# Side-chain choices in a nanobody directed at a DUF3853 protein

An aspartate in a loop of the target, a DUF3853 family protein from Elizabethkingia, offered a binder both a negative charge and a place to form hydrogen bonds. A 125-residue nanobody directed at this loop and the neighbouring helices was varied in rounds, each starting from the current lead, the best design up to that point. Nothing was measured experimentally; all structures and binding effects were computational predictions.

Target sequence: MSSIIVLTVEQLEELTENIVAKTLERISPKNDITEKHFKGMKGLAKALGCSVTKAQEIKNTGYLDDVLFVIGNRISGEVSNVKNEYQKNELIISKTIIKQKTVKAATKTA

Starting nanobody sequence: EVQLVESGGGLVQPGGSLRLSCAASGFEFERMRMYWVRQAPGKGLEWVSEIRALNGETKYPQSVRGRFTISRDNAKNTLYLQMNSLRPEDTAVYYCAKKDPMATGPNYDPRDLVRGQGTLVTVSS

Folding the sequences together gives this model.
């Protein structure tokens, strides 16, 4: 067995991605699938109704980790789950972000 | 102020067991995913275990699977690590950890976690 096996695995991954894309095209026109699920930081920002910068701050608090799926550098999740979890933790998320900004400001001034 | 205070470390012989504890305060422990990480002498930080807040799901790397068990007691704000069948390569400072809101990056990395002072576990004859 040689490097041919490695190339075959990469070709299988590409084929799998193409099949997923074709499947999504077939089922996408009849329902609001993208409205139920989001992908990427732009998707999270849209789901939360905020800027991408704000969405990153919210994600960094860790309070949404259990409703986010992270594969490599890509996040995804269900819009309703992330909205609900954000609402449940909104106060502590906000306090955590404000505390983070206060520490950052103090470090810069010192 | 986030405080994470580990305890329960010590010297044990190979094949022995230890239970580590971590007292947590200054954040909503019951709503936060928690971790154990370790640092062996001269090595980098290594993820050891993870427990979700929402459903209690646990995860382990292959190096400790079947030997280590993470658990939590939300009423006491305490995280635990039960370590069985200890080996010399498990010798390390063990830290309980949570997400660092100051860390920037799309991925969770043991180096991007807030840790306590740690508790030393030495596995030696």
């Amino acid at each position: 067995m040689s490097s041919i096996i490695v190339l075959t695995v990469e070709q299988l991954e590409e084929l799998t991605e193409n099949i997923v894309a074709k499947t999504l095209e077939r089922i996408s026109p009849k329902n609001d699938i993208t409205e139920k699920h989001f992908k990427g930081m732009k998707g999270l920002a849209k789901a939360l109704g905020c800027s991408v910068t704000k969405a990153q701050e919210i994600k960094n608090t860790g309070y949404l980790d259990d409703v986010l799926f992270v594969i490599g550098n890509r996040i995804s999740g269900e819009v309703s789950n992330v909205k609900n979890e954000y609402q449940k933790n909104e106060l502590i998320i906000s306090k955590t972000i404000i505390k983070q900004k206060t520490v950052k400001a103090a470090t810069k001034t010192a | 102020e986030v405080q994470l205070v580990e305890s329960g470390g010590g010297l044990v012989q190979p094949g022995g067991s230890l239970r580590l504890s971590c007292a947590a305060s200054g954040f909503e422990f019951e709503r936060m995913r928690m971790y154990w990480v370790r640092q062996a002498p001269g090595k980098g930080l290594e993820w050891v275990s993870e427990i979700r807040a929402l459903n209690g799901e646990t995860k382990y790397p292959q190096s400790v699977r079947g030997r280590f068990t993470i658990s939590r007691d939300n009423a006491k704000n305490t995280l635990y690590l039960q370590m069985n069948s200890l080996r010399p390569e498990d010798t390390a400072v063990y830290y309980c950890a949570k997400k660092d809101p100051m860390a920037t990056g799309p991925n969770y990395d043991p180096r991007d976690l807030v840790r306590g002072q740690g508790t030393l576990v030495t596995v030696s004859s």

Residues were numbered sequentially along each chain, without an antibody numbering scheme. The nanobody's three binding loops divided the site between them. CDR1 lay along the target loop from Gly62 to that aspartate, Asp66, and reached Lys88, Asn89 and Ile92. CDR2 gathered around Asp66, while CDR3 met target residues including Asn60, Asp65, Thr96 and Gln100.

## Round 1: p.Arg31Lys and p.Leu54Tyr

In the variant with p.Arg31Lys and p.Leu54Tyr, predicted binding was weaker than in the starting design. In CDR1, Arg31 had rested against target Tyr63 and hydrogen-bonded to Asn89 and the Lys88 backbone. In CDR2, Leu54 had lain against target Asp66 and bonded to it through the main chain.

The variant could not be placed reliably. Lysine may have been unable to bridge arginine's partners, or tyrosine may have been too bulky, but the effects were not separated.

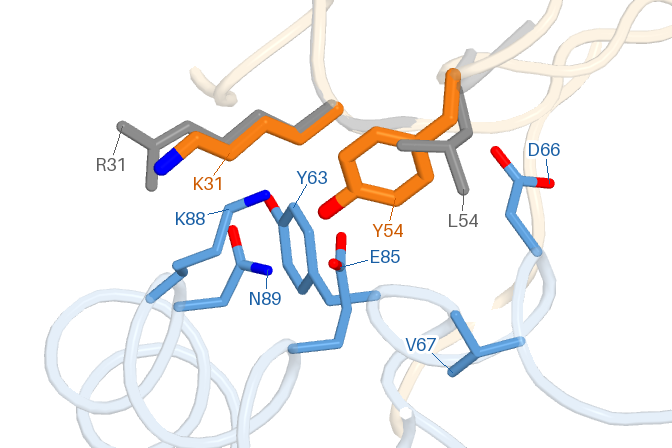
Mutations p.Arg31Lys and p.Leu54Tyr are overlaid on the earlier pose, with old side chains gray, new ones orange, and target residues, including Tyr63, Asp66, Lys88 and Asn89, blue. The close-ups each come from a single predicted structure, whose polar contacts are dashed; a bond that most other predictions lack is treated as absent in the text.

## Round 2: p.Arg33Lys

The verdict on p.Arg33Lys was poorer predicted binding. Arg33 in CDR1 had formed a salt bridge with target Asp66 while lying against Asp65 and hydrogen-bonding to its backbone. No dependable pose emerged for lysine. Since the positive charge was retained, the site probably relied on the reach and multiple hydrogen-bond donors of arginine's flat guanidinium group.

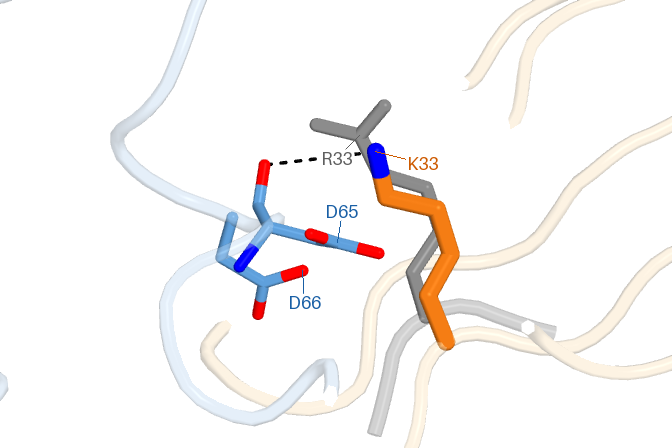
Mutation p.Arg33Lys is shown beside target Asp65 and Asp66.

## Round 3: p.Met102Trp

Once p.Met102Trp was introduced, the modelled interaction with the target weakened. Met102 in CDR3 had leaned on Gln100 in a target helix. The variant's position was uncertain, but a rigid indole ring may have fitted poorly where flexible methionine could follow the helix surface.

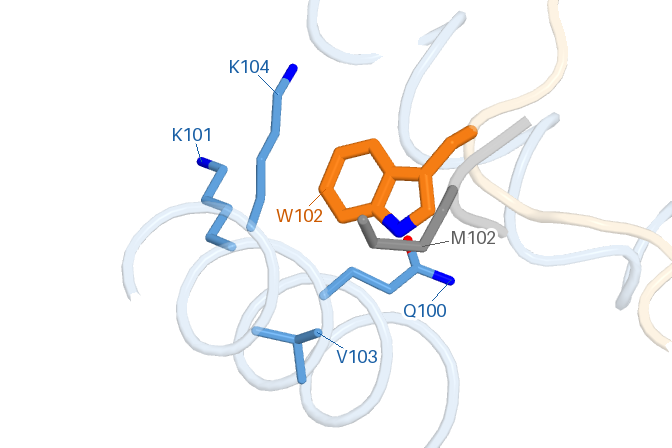
Mutation p.Met102Trp is shown with target Gln100, Lys101, Val103 and Lys104.

## Round 4: p.Arg33Lys and p.Met102Thr

With p.Arg33Lys and p.Met102Thr together, the computed association was weaker than in the current lead. The pair removed the arginine that had engaged target Asp65 and Asp66 and shortened the side chain facing Gln100. No trustworthy complex resulted. Because p.Arg33Lys had been unfavorable alone, the result said little about threonine.

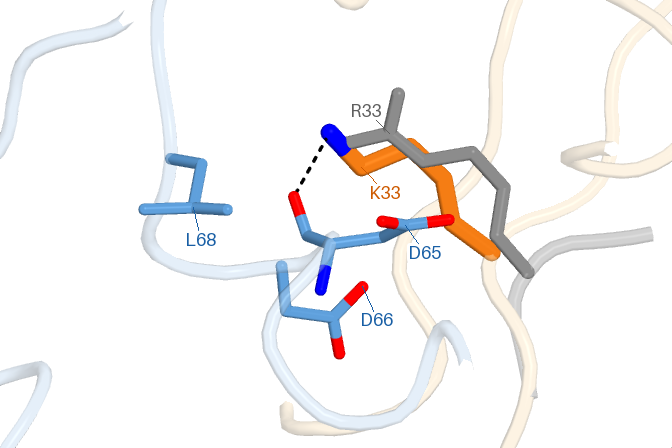
Mutation p.Arg33Lys is shown near target Asp65, Asp66 and Leu68.

## Round 5: p.Arg33Tyr and p.Tyr35His

For p.Arg33Tyr with p.Tyr35His, the prediction was poorer binding. Neutral tyrosine could not reproduce the salt bridge from binder Arg33 to target Asp66, whereas binder Tyr35 had only grazed target Asp65. Loss of the arginine was thus the likelier cause, although the new contacts were unresolved and histidine might have contributed.

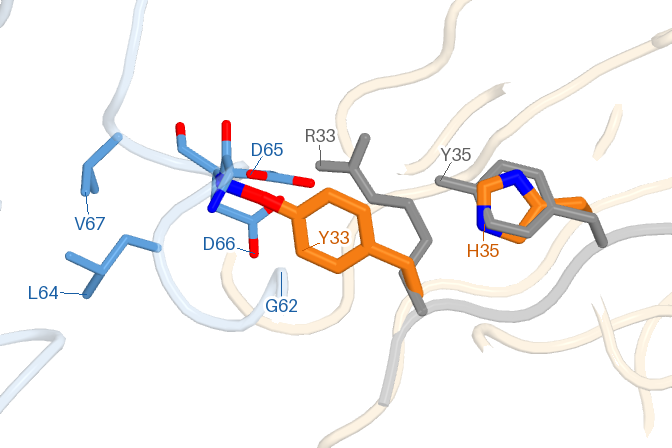
Mutations p.Arg33Tyr and p.Tyr35His are shown with target residues including Gly62, Asp65 and Asp66.

## Round 6: p.Tyr108Asn

After p.Tyr108Asn was made, the predicted interaction weakened. Tyr108 in CDR3 had sat against target Asp65 and hydrogen-bonded to it. Asparagine can also form hydrogen bonds but was perhaps too short to reach the target, an idea left unchecked for lack of a reliable pose. The starting design remained the current lead.

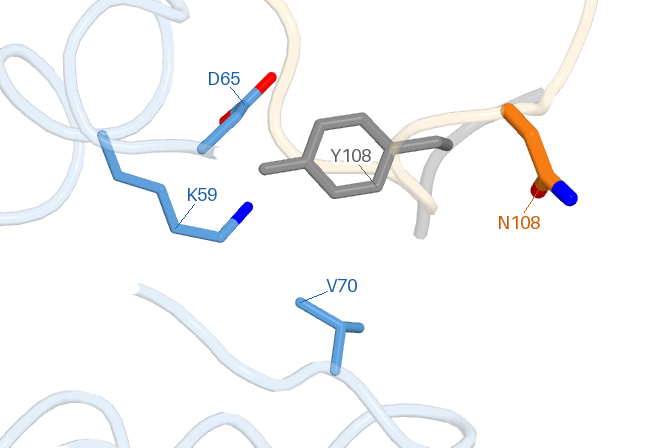
Mutation p.Tyr108Asn is overlaid on the earlier pose beside target Lys59, Asp65 and Val70.

## Round 7: p.Arg52Lys and p.Ala103Ser

In the variant with p.Arg52Lys and p.Ala103Ser, predicted binding was stronger than in the current lead. Lys52 in CDR2 rested against target Asp66 as arginine had, and Ser103 in CDR3, like alanine, only brushed target Asn60.

Elsewhere, binder Lys99 no longer lay close to target Lys59, which may have eased repulsion between positive charges. Contacts at the mutated positions did not explain the gain, and this round alone could credit neither mutation. Both were carried forward.

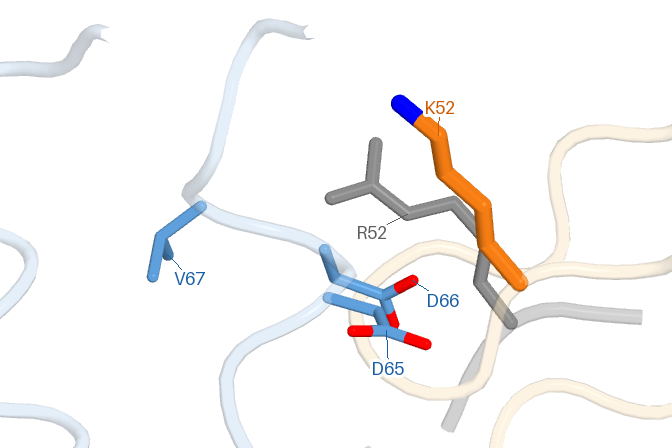
Mutation p.Arg52Lys is shown with target Asp65, Asp66 and Val67.

## Round 8: p.Ala53Lys

The result of p.Ala53Lys was far poorer predicted binding. Ala53 in CDR2 had hydrogen-bonded through its backbone to target Asp66. Such bonds require the main chain to approach closely, and a long side chain may have obstructed this despite its complementary charge. The variant had no well-defined placement.

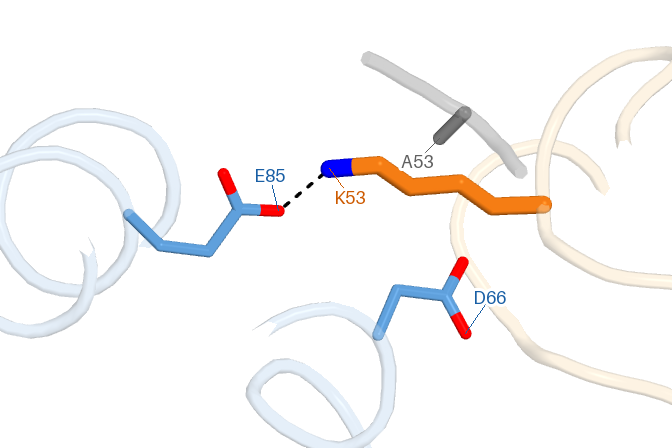
Mutation p.Ala53Lys is shown with target Asp66 and Glu85.

## Round 9: p.Ala53Asn

Once p.Ala53Asn was introduced, the computed interaction weakened sharply. The pose was again uncertain, leaving the fate of the backbone bond to target Asp66 unknown. That a modest neutral side chain also fared so badly suggested that binder position 53 had little room for anything beyond alanine's methyl group.

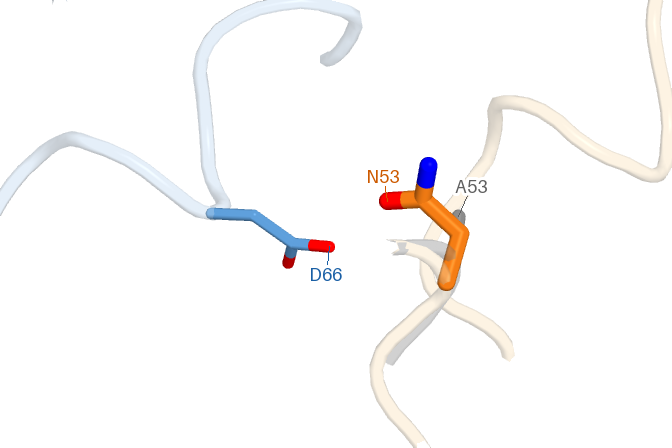
Mutation p.Ala53Asn is shown beside target Asp66.

## Round 10: p.Arg31Tyr

The p.Arg31Tyr variant was predicted to hold the target far more weakly than the current lead did. A ring might in principle have replaced arginine's contact with target Tyr63, but no credible pose supported this. Tyrosine's lone hydroxyl was probably a poor substitute for a group that bonded to both target Asn89 and the Lys88 backbone.

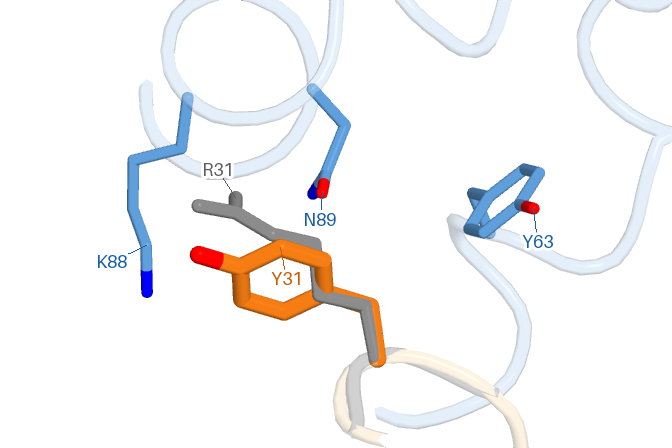
Mutation p.Arg31Tyr is overlaid on the earlier pose with target Tyr63, Lys88 and Asn89.

## Round 11: p.Lys52Gly and p.Lys99Arg

The verdict on p.Lys52Gly with p.Lys99Arg was much poorer computed binding. Binder Lys52 had contacted target Asp66, and Lys99 in CDR3 had lain against target Asn60 and Gly62. Glycine removed a positive side chain beside the aspartate and may have loosened CDR2. With simultaneous changes and no settled pose, the cause remained open.

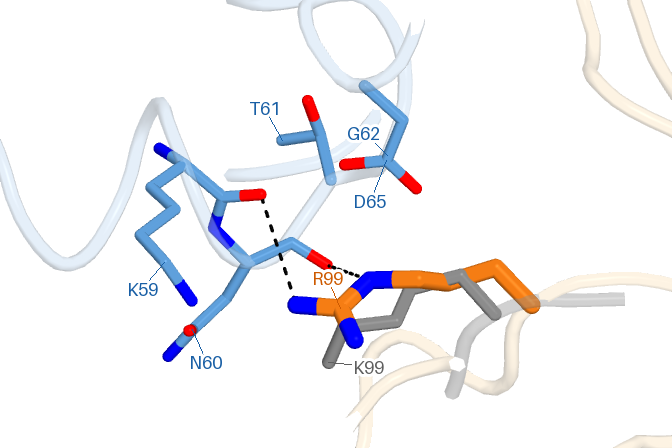
Mutation p.Lys99Arg is shown with target Lys59, Asn60, Thr61, Gly62 and Asp65.

## Round 12: p.Arg33Tyr

When p.Arg33Tyr was introduced alone, the predicted interaction weakened greatly. The mutation was therefore harmful even without the histidine of round 5. Although the variant could not be positioned with confidence, both replacements at binder position 33 pointed to a need for arginine's combined charge and shape opposite target Asp65 and Asp66.

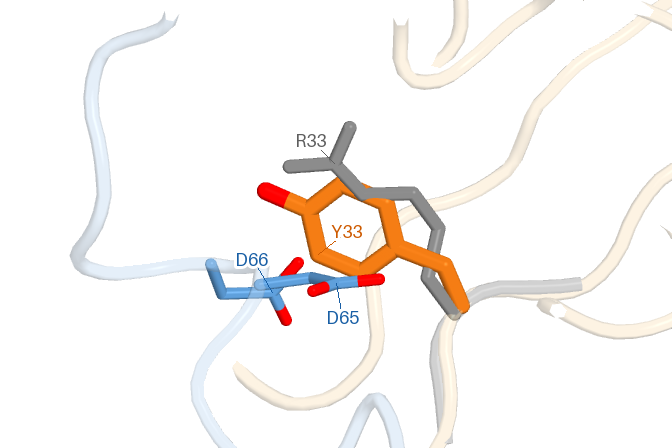
Mutation p.Arg33Tyr is overlaid on the earlier pose beside target Asp65 and Asp66.

## Round 13: p.Glu28Leu

In the p.Glu28Leu variant, modelled binding was stronger than in the current lead. Like glutamate, Leu28 in CDR1 made a backbone hydrogen bond to target Tyr63 and nestled against Tyr63 and Ile92. With the partners unchanged, the gain probably came from chemistry: an aromatic ring and an aliphatic side chain suit leucine better than a carboxylate, which is costly to withdraw from water. The mutation was kept.

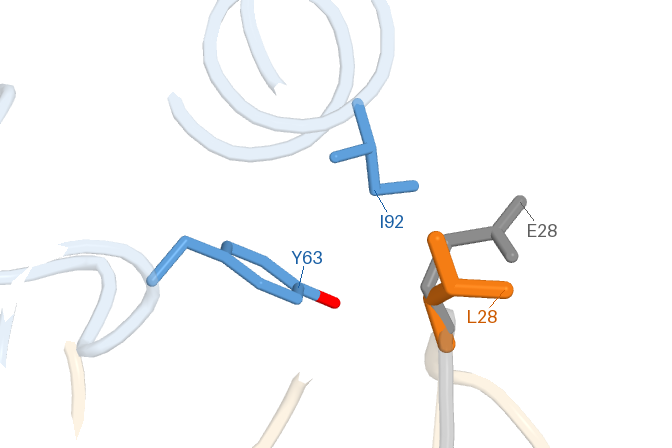
Mutation p.Glu28Leu is shown with target Tyr63 and Ile92.

## Round 14: p.Lys52Arg

For the reversion p.Lys52Arg, the prediction was far poorer binding. Arginine preserved the contact with target Asp66 and even added a hydrogen bond to its backbone, so the contacts did not account for the loss. Because binder Ser103 stayed in place, the comparison did isolate a preference for lysine over arginine at position 52.

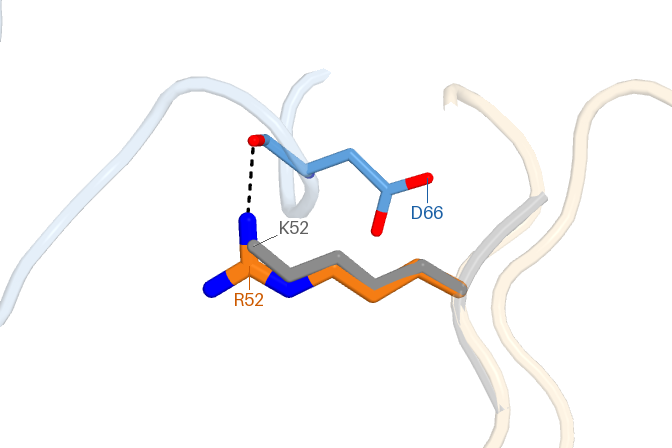
Mutation p.Lys52Arg is shown beside target Asp66.

## Round 15: p.Arg31Gly

Once p.Arg31Gly was in place, the modelled interaction weakened severely. Glycine kept only a glancing contact with target Tyr63, and the hydrogen bonds to Lys88 and Asn89 disappeared. Together with the lysine and tyrosine variants, this suggested that binder Arg31 supplied both a long contact surface and a well-placed polar tip.

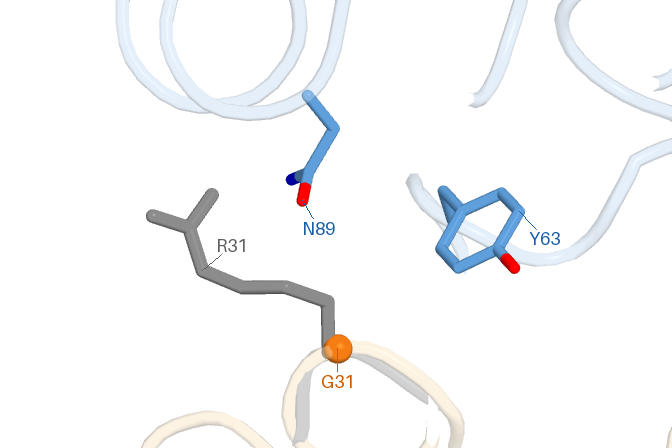
Mutation p.Arg31Gly is shown near target Tyr63 and Asn89, with the previous binder overlaid on the new pose.

## Round 16: p.Leu54Gly and p.Tyr108Phe

With p.Leu54Gly and p.Tyr108Phe, predicted binding was far weaker than in the current lead. Binder Gly54 retained the backbone bond to target Asp66 but lost leucine's side-chain contact. Binder Tyr108 had by now settled against target Val70, whereas Phe108 merely skimmed target Leu7.

Binder Arg31 gained contact with target Lys88, but binder Lys99 again approached the like-charged target Lys59. Lost packing and renewed repulsion were plausible causes, though neither mutation could be singled out.

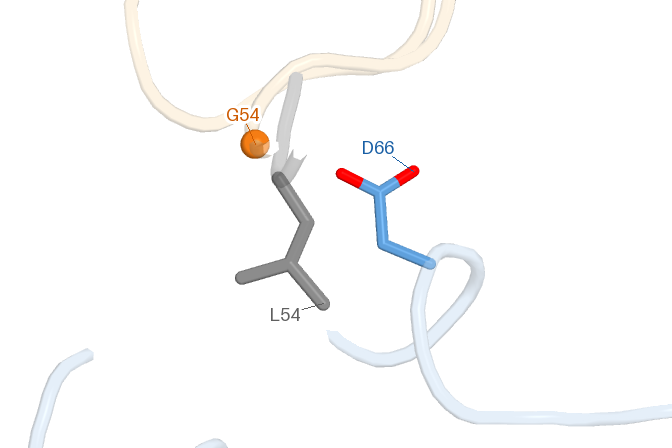
Mutation p.Leu54Gly is shown beside target Asp66, with the previous binder overlaid on the new pose.

## Round 17: p.Thr104Asp

The result of p.Thr104Asp was improved predicted binding. Thr104 in CDR3 had scarcely reached target Gln56 and Asn60, whereas Asp104 formed a hydrogen bond to Asn60. A carboxylate is a good acceptor for an asparagine amide, and turning a marginal contact into a defined bond probably explained the gain. The mutation joined the current lead.

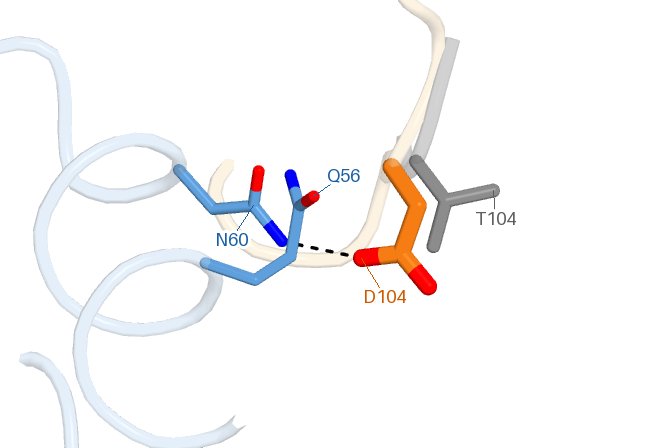
Mutation p.Thr104Asp is shown with target Gln56 and Asn60.

## Round 18: p.Lys99Arg

Once p.Lys99Arg was introduced, the predicted interaction persisted at about the same strength. Binder Arg99 kept the contacts with target Asn60 and Gly62 and reached Asp65 to form a salt bridge. However, it also approached target Lys59, while binder Arg31 came near the positive charge of target Lys88, so attraction and repulsion may have cancelled.

The mutation was not kept. Its neutrality pointed to p.Lys52Gly as the likelier problem in round 11, although the lead had changed since then.

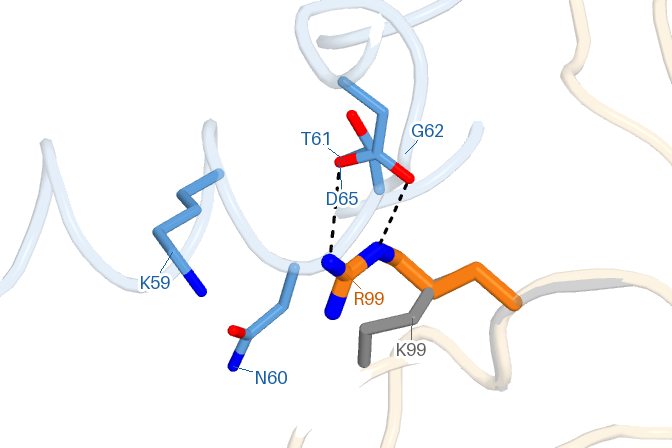
Mutation p.Lys99Arg is shown near target Lys59, Asn60, Gly62 and Asp65, with the previous binder overlaid on the new pose.

## The final design

The best design overall was the lead from round 17, carrying p.Glu28Leu, p.Arg52Lys, p.Ala103Ser and p.Thr104Asp. It ranked far above the start in predicted binding, and its interface was modelled with moderate confidence.

Final nanobody sequence: EVQLVESGGGLVQPGGSLRLSCAASGFLFERMRMYWVRQAPGKGLEWVSEIKALNGETKYPQSVRGRFTISRDNAKNTLYLQMNSLRPEDTAVYYCAKKDPMSDGPNYDPRDLVRGQGTLVTVSS

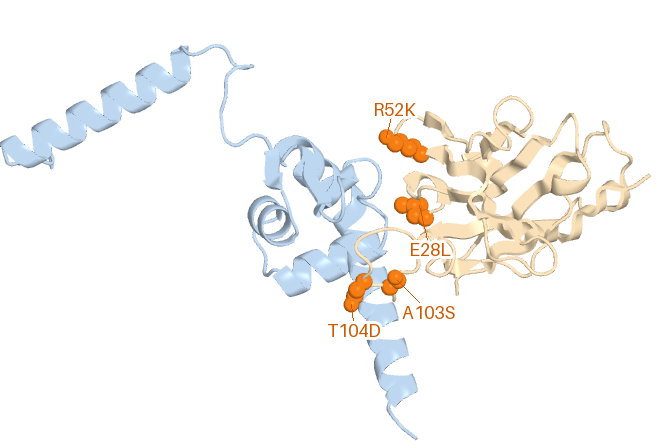
The whole final complex is shown with the target pale blue, the binder pale orange, and side chains that differ from the start as orange spheres.

## What the target asked of a binder

The predictions favored an interface built around the target's Tyr63, Asp65 and Asp66. On the binder, they called for arginine at position 33 to engage the acidic pair, and arginine at 31 to link target Tyr63 with Lys88 and Asn89. Around target Asp66, they favored lysine at binder position 52, a small alanine at 53 and leucine at 54, the latter two bonding through their backbones.

Farther out, the models preferred nonpolar leucine at binder position 28, against target Tyr63 and Ile92, and a hydrogen-bond acceptor, aspartate, at 104, facing target Asn60. Flexible methionine suited position 102, while 99 accepted lysine or arginine. Support for binder Leu54 and Ser103 was less direct, since neither was changed alone. Binder Tyr108 also seemed worth retaining, although it was not among the final contacts.

The changes to avoid were replacing either CDR1 arginine, enlarging Ala53, putting tryptophan at 102 and trimming contact residues to glycine. Crowding positive charge against target Lys59 also appeared unhelpful. Matching charge alone was not enough: beside the same target aspartate, the predictions favored arginine at binder position 33 and lysine at 52.